# Side-chain requirements of a minibinder against NirD

## The starting design and its pose

The starting design was a 78-residue minibinder modelled against NirD, the small subunit of nitrite reductase from Actinomycetes.

Target sequence: MSAVTATRTWVRICAIGDLEVERGRAALHGDVQVALFLLRDGTVHAVSNRDPYSSAQVISRGIVGTKGDAPTVASPMYKQVFDLRTGSCLEAHGKDPRPLQVWPVARRGDDIYLRWEE

Starting binder sequence: MKNKKNKPHLLSEKEYTELLIQGMGEDIELFIEFWEEKGYEINEDDEYYGSKEDYNIFMVKQYFKYAKEFEEWLKEQQ

This is the structural model for those sequences.
């Protein structure tokens, strides 16, 4: 039996030149806001813009940092810290950890694509 | 609004601010109540020009500036 065709596609979201190093930008696709982060090593990360503790769409306004060897973002709301590679909550400030959704990212030339589930 | 399926795009500051306020729903109303109760002074750098759009941008800036205090204030209302 052939596998059910995956509903995942590559969706162009922006040019890499639209992003600033260590400054998050929000993008919109359908009803979903994605926070995009360009890091100093040239990698681009895509996580949900929704803060799972406040429900506000604010992760793109968070502060980029590191914890161990993880690149991170701290939410501007309650300062929980998330791993940009995995979405895991690394510092929950006394609450149960709640992760961010992440999307795989690819670069083709100057174009940035997200691996989108439909 | 012609094409319902919008192409993916980066949000401008204006678009993002509008969507953030819309998504906050009642929380923005509570934040305004909190902010007015505290009576914080407006810095010269926080000027706005009186349009609804400028006020929304100003309030979003205040929301990020005082988010921790707002959370604590909400706990006191319980």
């Amino acid at each position: 039996m052939s596998a059910v065709t995956a509903t995942r596609t590559w969706v162009r979201i922006c040019a890499i030149g639209d992003l600033e190093v260590e400054r998050g930008r929000a993008a919109l696709h359908g009803d979903v806001q994605v926070a995009l982060f360009l890091l100093r090593d040239g990698t681009v990360h895509a996580v949900s813009n929704r803060d799972p503790y406040s429900s506000a769409q604010v992760i793109s306004r968070g502060i980029v940092g590191t914890k161990g060897d993880a690149p991170t973002v701290a939410s501007p709301m309650y300062k929980q810290v998330f791993d940009l590679r995995t979405g895991s909550c690394l510092e929950a400030h006394g609450k149960d950890p709640r992760p961010l959704q992440v999307w795989p990212v690819a670069r083709r030339g100057d174009d940035i694509y997200l691996r989108w589930e439909e | 609004m012609k094409n319902k399926k919008n192409k993916p795009h980066l949000l401008s500051e204006k678009e993002y601010t509008e969507l953030l306020i819309q998504g906050m729903g009642e929380d923005i109303e509570l934040f305004i109540e909190f902010w007015e109760e505290k009576g914080y002074e407006i810095n010269e750098d926080d000027e706005y020009y009186g349009s609804k759009e400028d006020y929304n941008i100003f309030m979003v800036k205040q929301y990020f500036k005082y988010a921790k205090e707002f959370e604590e204030w909400l706990k006191e209302q319980q």

All structures and binding effects described here were computed, and confirming them would require experiments.

The binder's N-terminal loop ran alongside a target strand, with His9 and Leu11 forming backbone hydrogen bonds to target Leu28 and Ala26, respectively. Binder Pro8 rested against target Val11, Ile13 and His29, and binder Leu10 against target Cys14, Asp18, Arg25 and Ala27. From the binder's first helix, Tyr16 reached target Ala26, Gln57 and Arg61, while Leu20 met target Val58. The third helix placed Phe64 against target Val58, Arg61 and Pro76, Tyr63 and Ala67 against target Met77, and Glu71 beside target Tyr78 and Lys95.

## The helical face and the N-terminal loop

L20F+G23E improved predicted binding over the starting design. Binder Phe20 retained the leucine's contact with target Val58, while Glu23 grazed target Gln33 and Gln57, where glycine had made no stable contact. Binder Tyr16 lost its packing against target Ala26. The larger ring may have covered the valine better, although the replacements were not tested separately. This variant became the working design.

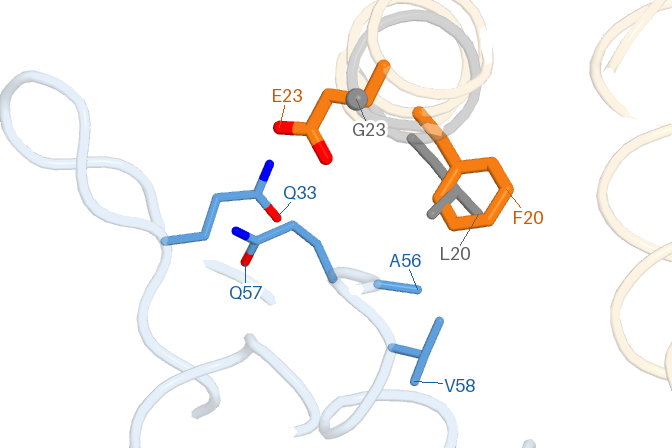
L20F+G23E near target Gln33, Ala56, Gln57 and Val58, with old side chains in gray, new ones in orange and target residues in blue. Dashes in these pictures mark polar contacts in a single prediction; some don't hold up in repeat predictions, and the text doesn't count them.

With E18D+N43D+F64L, the binder was expected to bind more tightly. Binder Leu64 lay against target Val58 and Arg61, as phenylalanine had, and positions 18 and 43 stayed off the interface. An aromatic ring therefore seemed unnecessary at position 64, but the contacts did not explain the gain. All three replacements were carried forward.

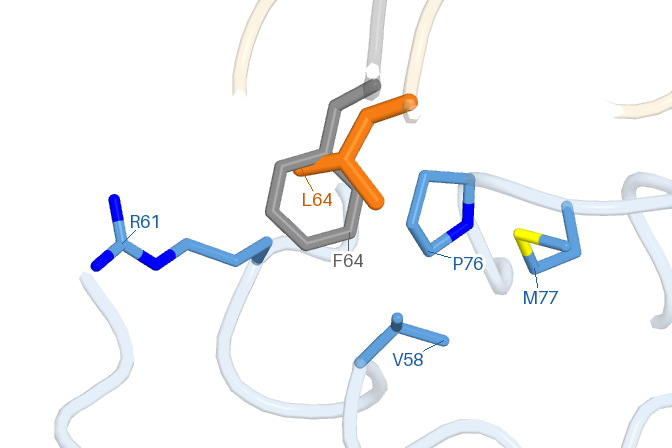
F64L beside target Val58, Arg61, Pro76 and Met77.

The L11E+A67L variant showed greatly reduced predicted binding and was discarded. Binder Leu11 had nestled against target Ala26, Leu28 and Gln33, and binder Ala67 against target Met77, but the variant could not be placed reliably. A carboxylate may have been costly in the largely nonpolar site at position 11, or leucine too bulky at 67.

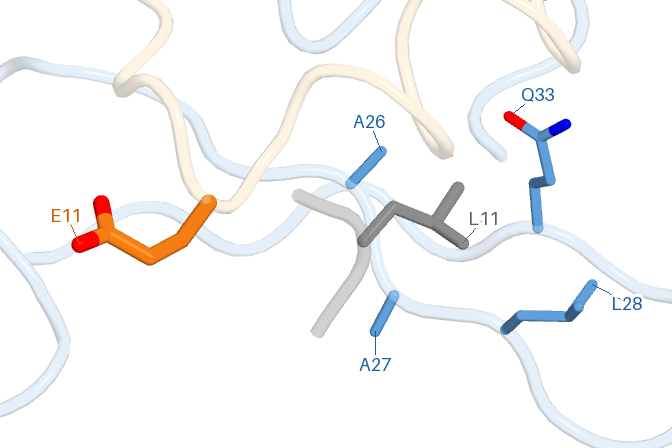
L11E, overlaid on the earlier design's pose, with target Ala26, Ala27, Leu28 and Gln33.

When edited by E44P+A67V, the binder was predicted to bind more strongly. Binder Val67 kept the alanine's contact with target Met77 and offered that flexible, hydrophobic side chain more nonpolar surface. Position 44 remained out of contact, although proline might have stiffened its loop. Either could have contributed, and both entered the working design.

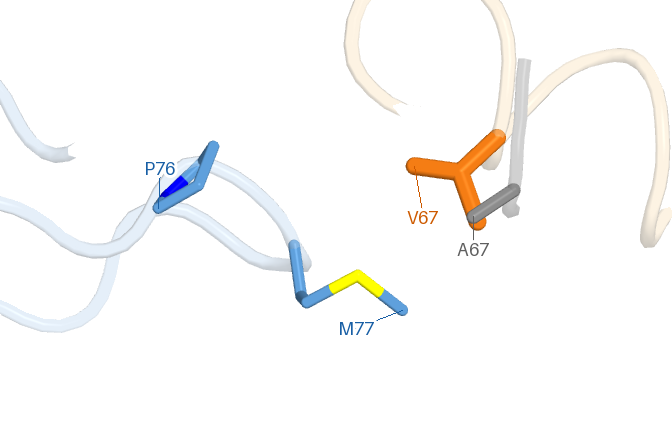
A67V beside target Pro76 and Met77.

L10V+Y16Q+E23Q registered as a large computed regression from the working design. Binder Val10 still touched target Cys14, Asp18 and Arg25. Binder Gln16 stayed against target Arg61 but exchanged the tyrosine's hydrogen bond to the target Gln57 backbone for one to target Ser60. Binder Gln23 bonded to the backbone of target Ser55 and Gln57, whereas binder Leu64 lost its packing against target Val58 and Arg61. The new polar contacts apparently could not offset the losses, and the variant was dropped.

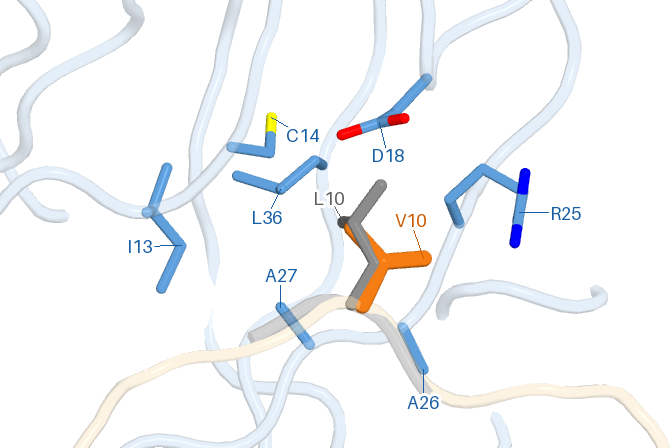
L10V among target Cys14, Asp18, Arg25 and their neighbours.

## The rim, the outer surface and the strand contact

M24E+E71D left predicted binding about level with the working design and was not retained. Binder Glu24 gained a marginal contact with target Ala56. The shorter Asp71 only brushed target Tyr78, with which glutamate had both packed and formed a hydrogen bond, suggesting that this bond contributed little.

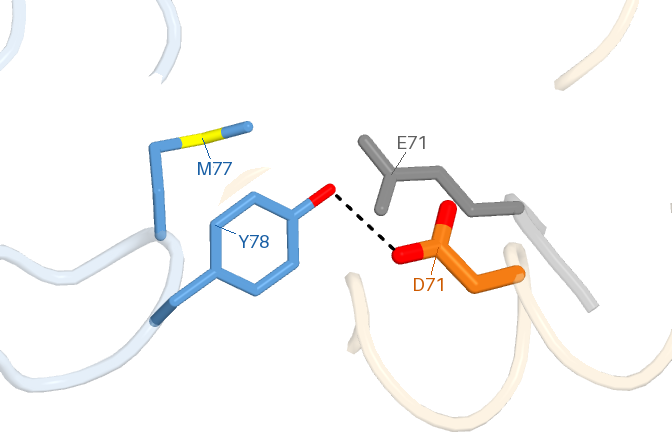
E71D near target Met77 and Tyr78.

With M24E+I42L+Q77N, the binder was expected to bind about as tightly. Unlike methionine, binder Glu24 skimmed target Ser55 and Ala56, probably too lightly to matter, while positions 42 and 77 had no lasting partner before or after. The working design stood.

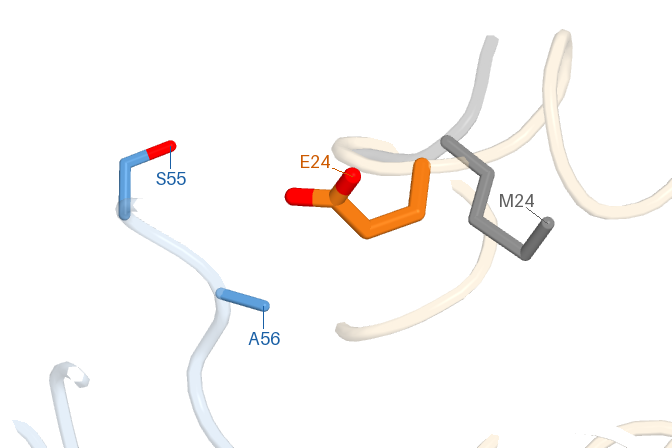
M24E near target Ser55 and Ala56.

The L10E+E13Y variant showed sharply reduced binding in the model and was rejected. It yielded no dependable pose. Binder Glu13 had only grazed target Arg61, whereas binder Leu10 had sat against target Cys14, Asp18 and Arg25. Losing that hydrophobic side chain and placing an acid near the aspartate was the more plausible cause, though an effect of the tyrosine could not be excluded.

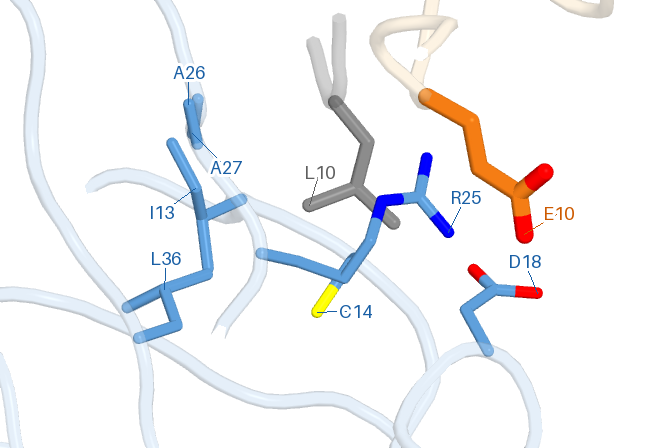
L10E, overlaid on the earlier design's pose, with target Cys14, Asp18, Arg25 and nearby residues.

Once edited by E13D+Y40E, the binder was predicted to bind about as strongly as before. Binder Asp13 turned a glancing contact with target Arg61 into a salt bridge, and position 40 stayed away from the target. Such ion pairs often barely repay the cost of shedding water, which may have applied here. Neither replacement was kept.

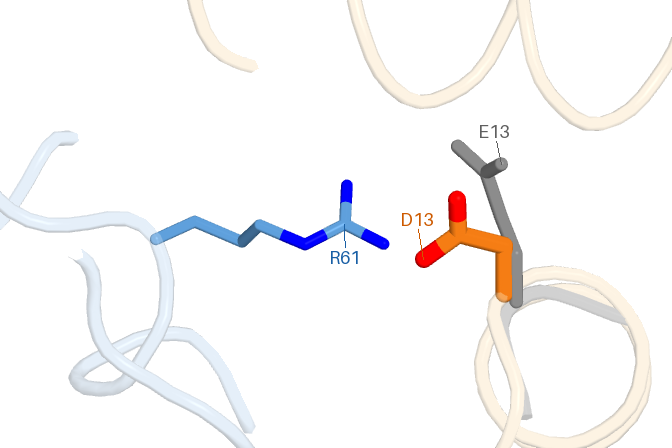
E13D beside target Arg61.

E13D+Q22K+M59I amounted to no appreciable predicted change and was also set aside. Here binder Asp13 merely brushed target Arg61, like the original glutamate, suggesting that the salt bridge was not dependable. Binder positions 22 and 59 remained outside the interface.

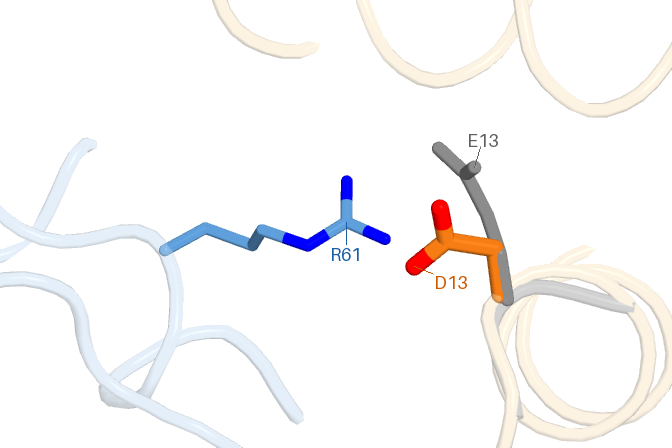
E13D and target Arg61 in the E13D+Q22K+M59I variant.

D27K+E36K held predicted binding roughly steady. Both positions lay on the binder's second helix and made no persistent target contact with either charge, which probably explained the tolerance. The working design was unchanged.

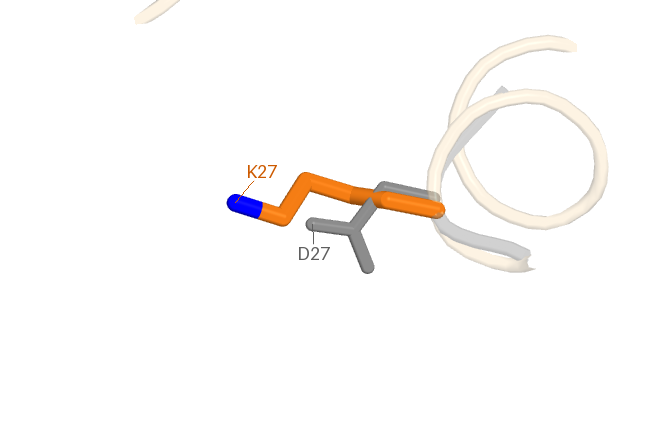
D27K, with no target residue close enough to be drawn.

## The first helix and its neighbouring contacts

With Y16Q+L64V, the binder was expected to bind less tightly. Binder Gln16 formed hydrogen bonds to target Ser60 and Arg61, but lacked the tyrosine's packing against the arginine and its bond to the target Gln57 backbone. Binder Val64 touched target Pro76 and Met77, giving up Val58 and Arg61, while binder Phe20 gained target Ala56. Both smaller side chains may have left the arginine's surroundings poorly covered, and neither was adopted.

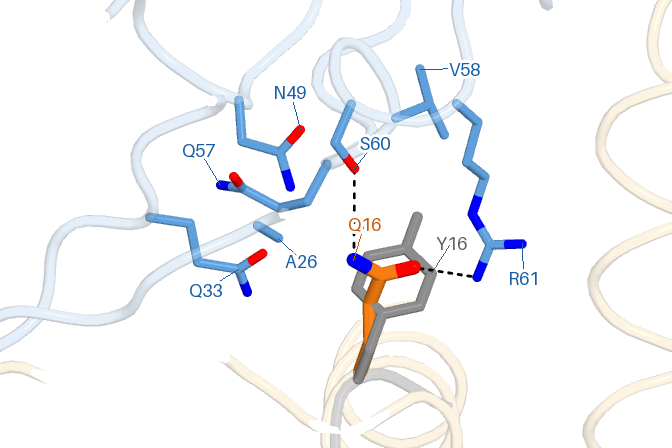
Y16Q among target Gln57, Val58, Ser60, Arg61 and their neighbours.

The L11I+F20N variant showed far weaker predicted binding and was abandoned. No trustworthy pose emerged. Isoleucine branches next to the backbone and might have disturbed the hydrogen bonds from binder Leu11 to target Arg25 and Ala26. Alternatively, polar asparagine at binder position 20 may have been a poor partner for target Val58.

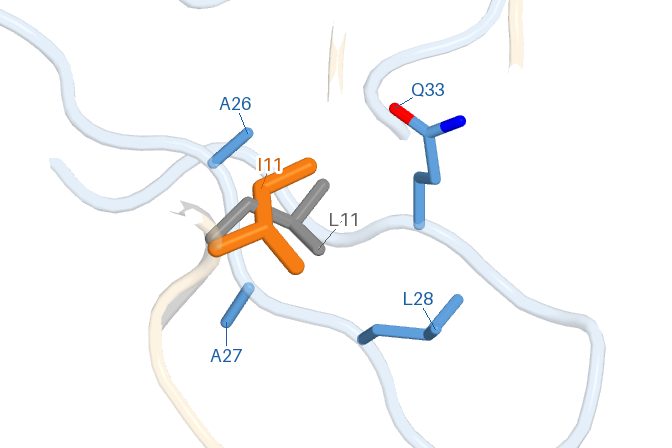
L11I beside target Ala26, Ala27, Leu28 and Gln33.

When given L10K+Y16N, the binder was predicted to bind much less strongly, again without a reliable placement. Lysine brought a positive charge to a site bordering target Arg25, and asparagine was probably too short to reproduce the tyrosine's contacts with target Gln57 and Arg61. Their effects could not be separated, and both were discarded.

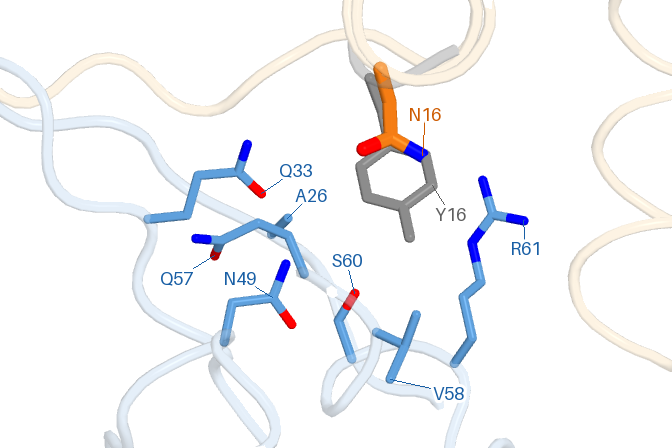
Y16N, overlaid on the earlier design's pose, with target Gln57, Ser60, Arg61 and nearby residues.

Y16T+F20Y marked a large computed regression and was not kept. Binder Thr16 replaced the tyrosine's packing and backbone bond with a hydrogen bond to target Arg61, which binder Thr17 also engaged. Binder Tyr20 touched target Ala56 as well as Val58, and binder Leu64 gained target Met77. These additions seemingly could not substitute for the ring at position 16, although the new hydroxyl at 20 may have carried its own cost.

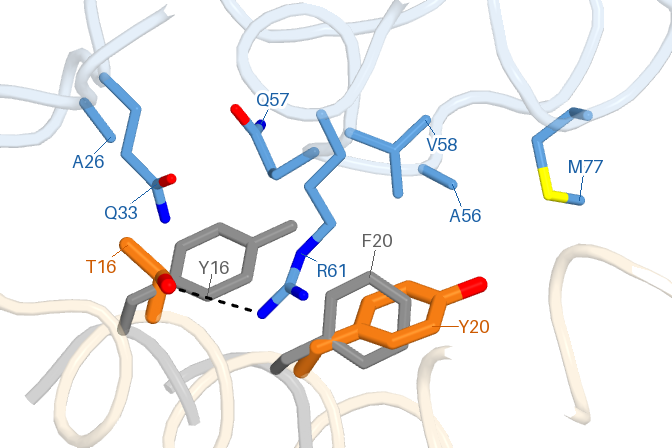
Y16T+F20Y with target residues including Ala56, Gln57, Val58 and Arg61.

F20L+P44E+E47V weakened predicted binding relative to the working design and was rejected. Binder Leu20 still met target Val58, positions 44 and 47 stayed out of contact, and binder Glu23 gained a bond to the target Gln57 backbone. The contacts did not account for the decline, but the reversal of two retained replacements was consistent with a benefit from binder Phe20, Pro44 or both.

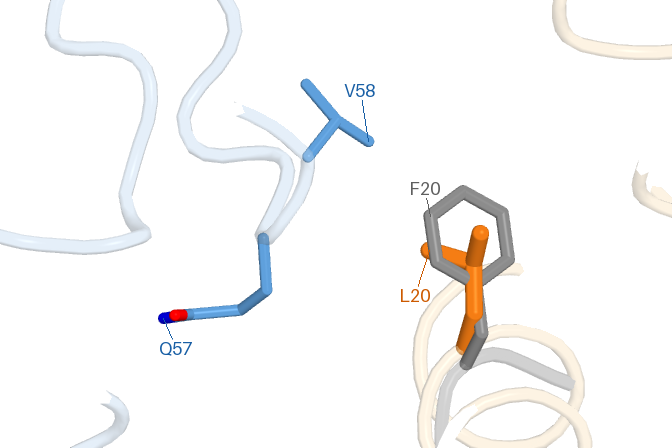
F20L beside target Gln57 and Val58.

## The interface as a whole

The best design was the one completed by E44P+A67V. It carried E18D+L20F+G23E+N43D+E44P+F64L+A67V, had a confidently modelled interface and was predicted to bind far better than the starting design.

Final binder sequence: MKNKKNKPHLLSEKEYTDLFIQEMGEDIELFIEFWEEKGYEIDPDDEYYGSKEDYNIFMVKQYLKYVKEFEEWLKEQQ

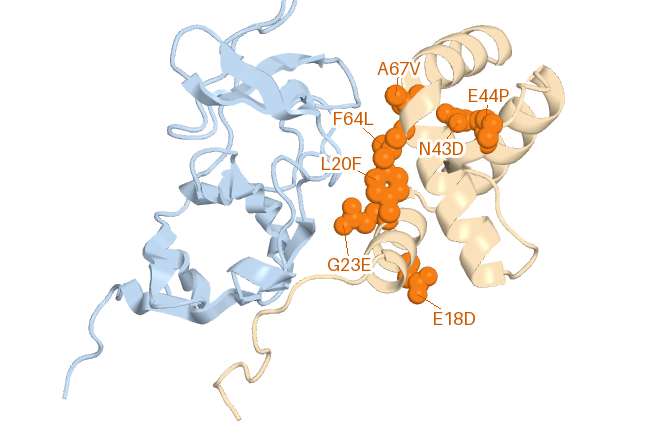
The final complex, with the target in pale blue, the binder in pale orange and side chains that differ from the start as orange spheres.

The predictions favored a binder loop paired with the target strand around Ala26 and Leu28, presenting Pro8, Leu10 and Leu11. On the binder's first helix they favored tyrosine at 16, spanning target Gln57 and Arg61, and phenylalanine at 20, over target Val58. On the third they favored medium-sized hydrophobic side chains, with Leu64 against target Val58, Arg61 and Pro76, and Val67 joining Tyr63 at target Met77.

Because replacements were always made in groups, these preferences remained inferences. The predictions argued against charged or β-branched residues at binder positions 10 and 11, smaller polar residues at 16, and added polarity at 20. Changes at the rim and outer surface made little predicted difference, and new hydrogen bonds did not appear to compensate for lost packing.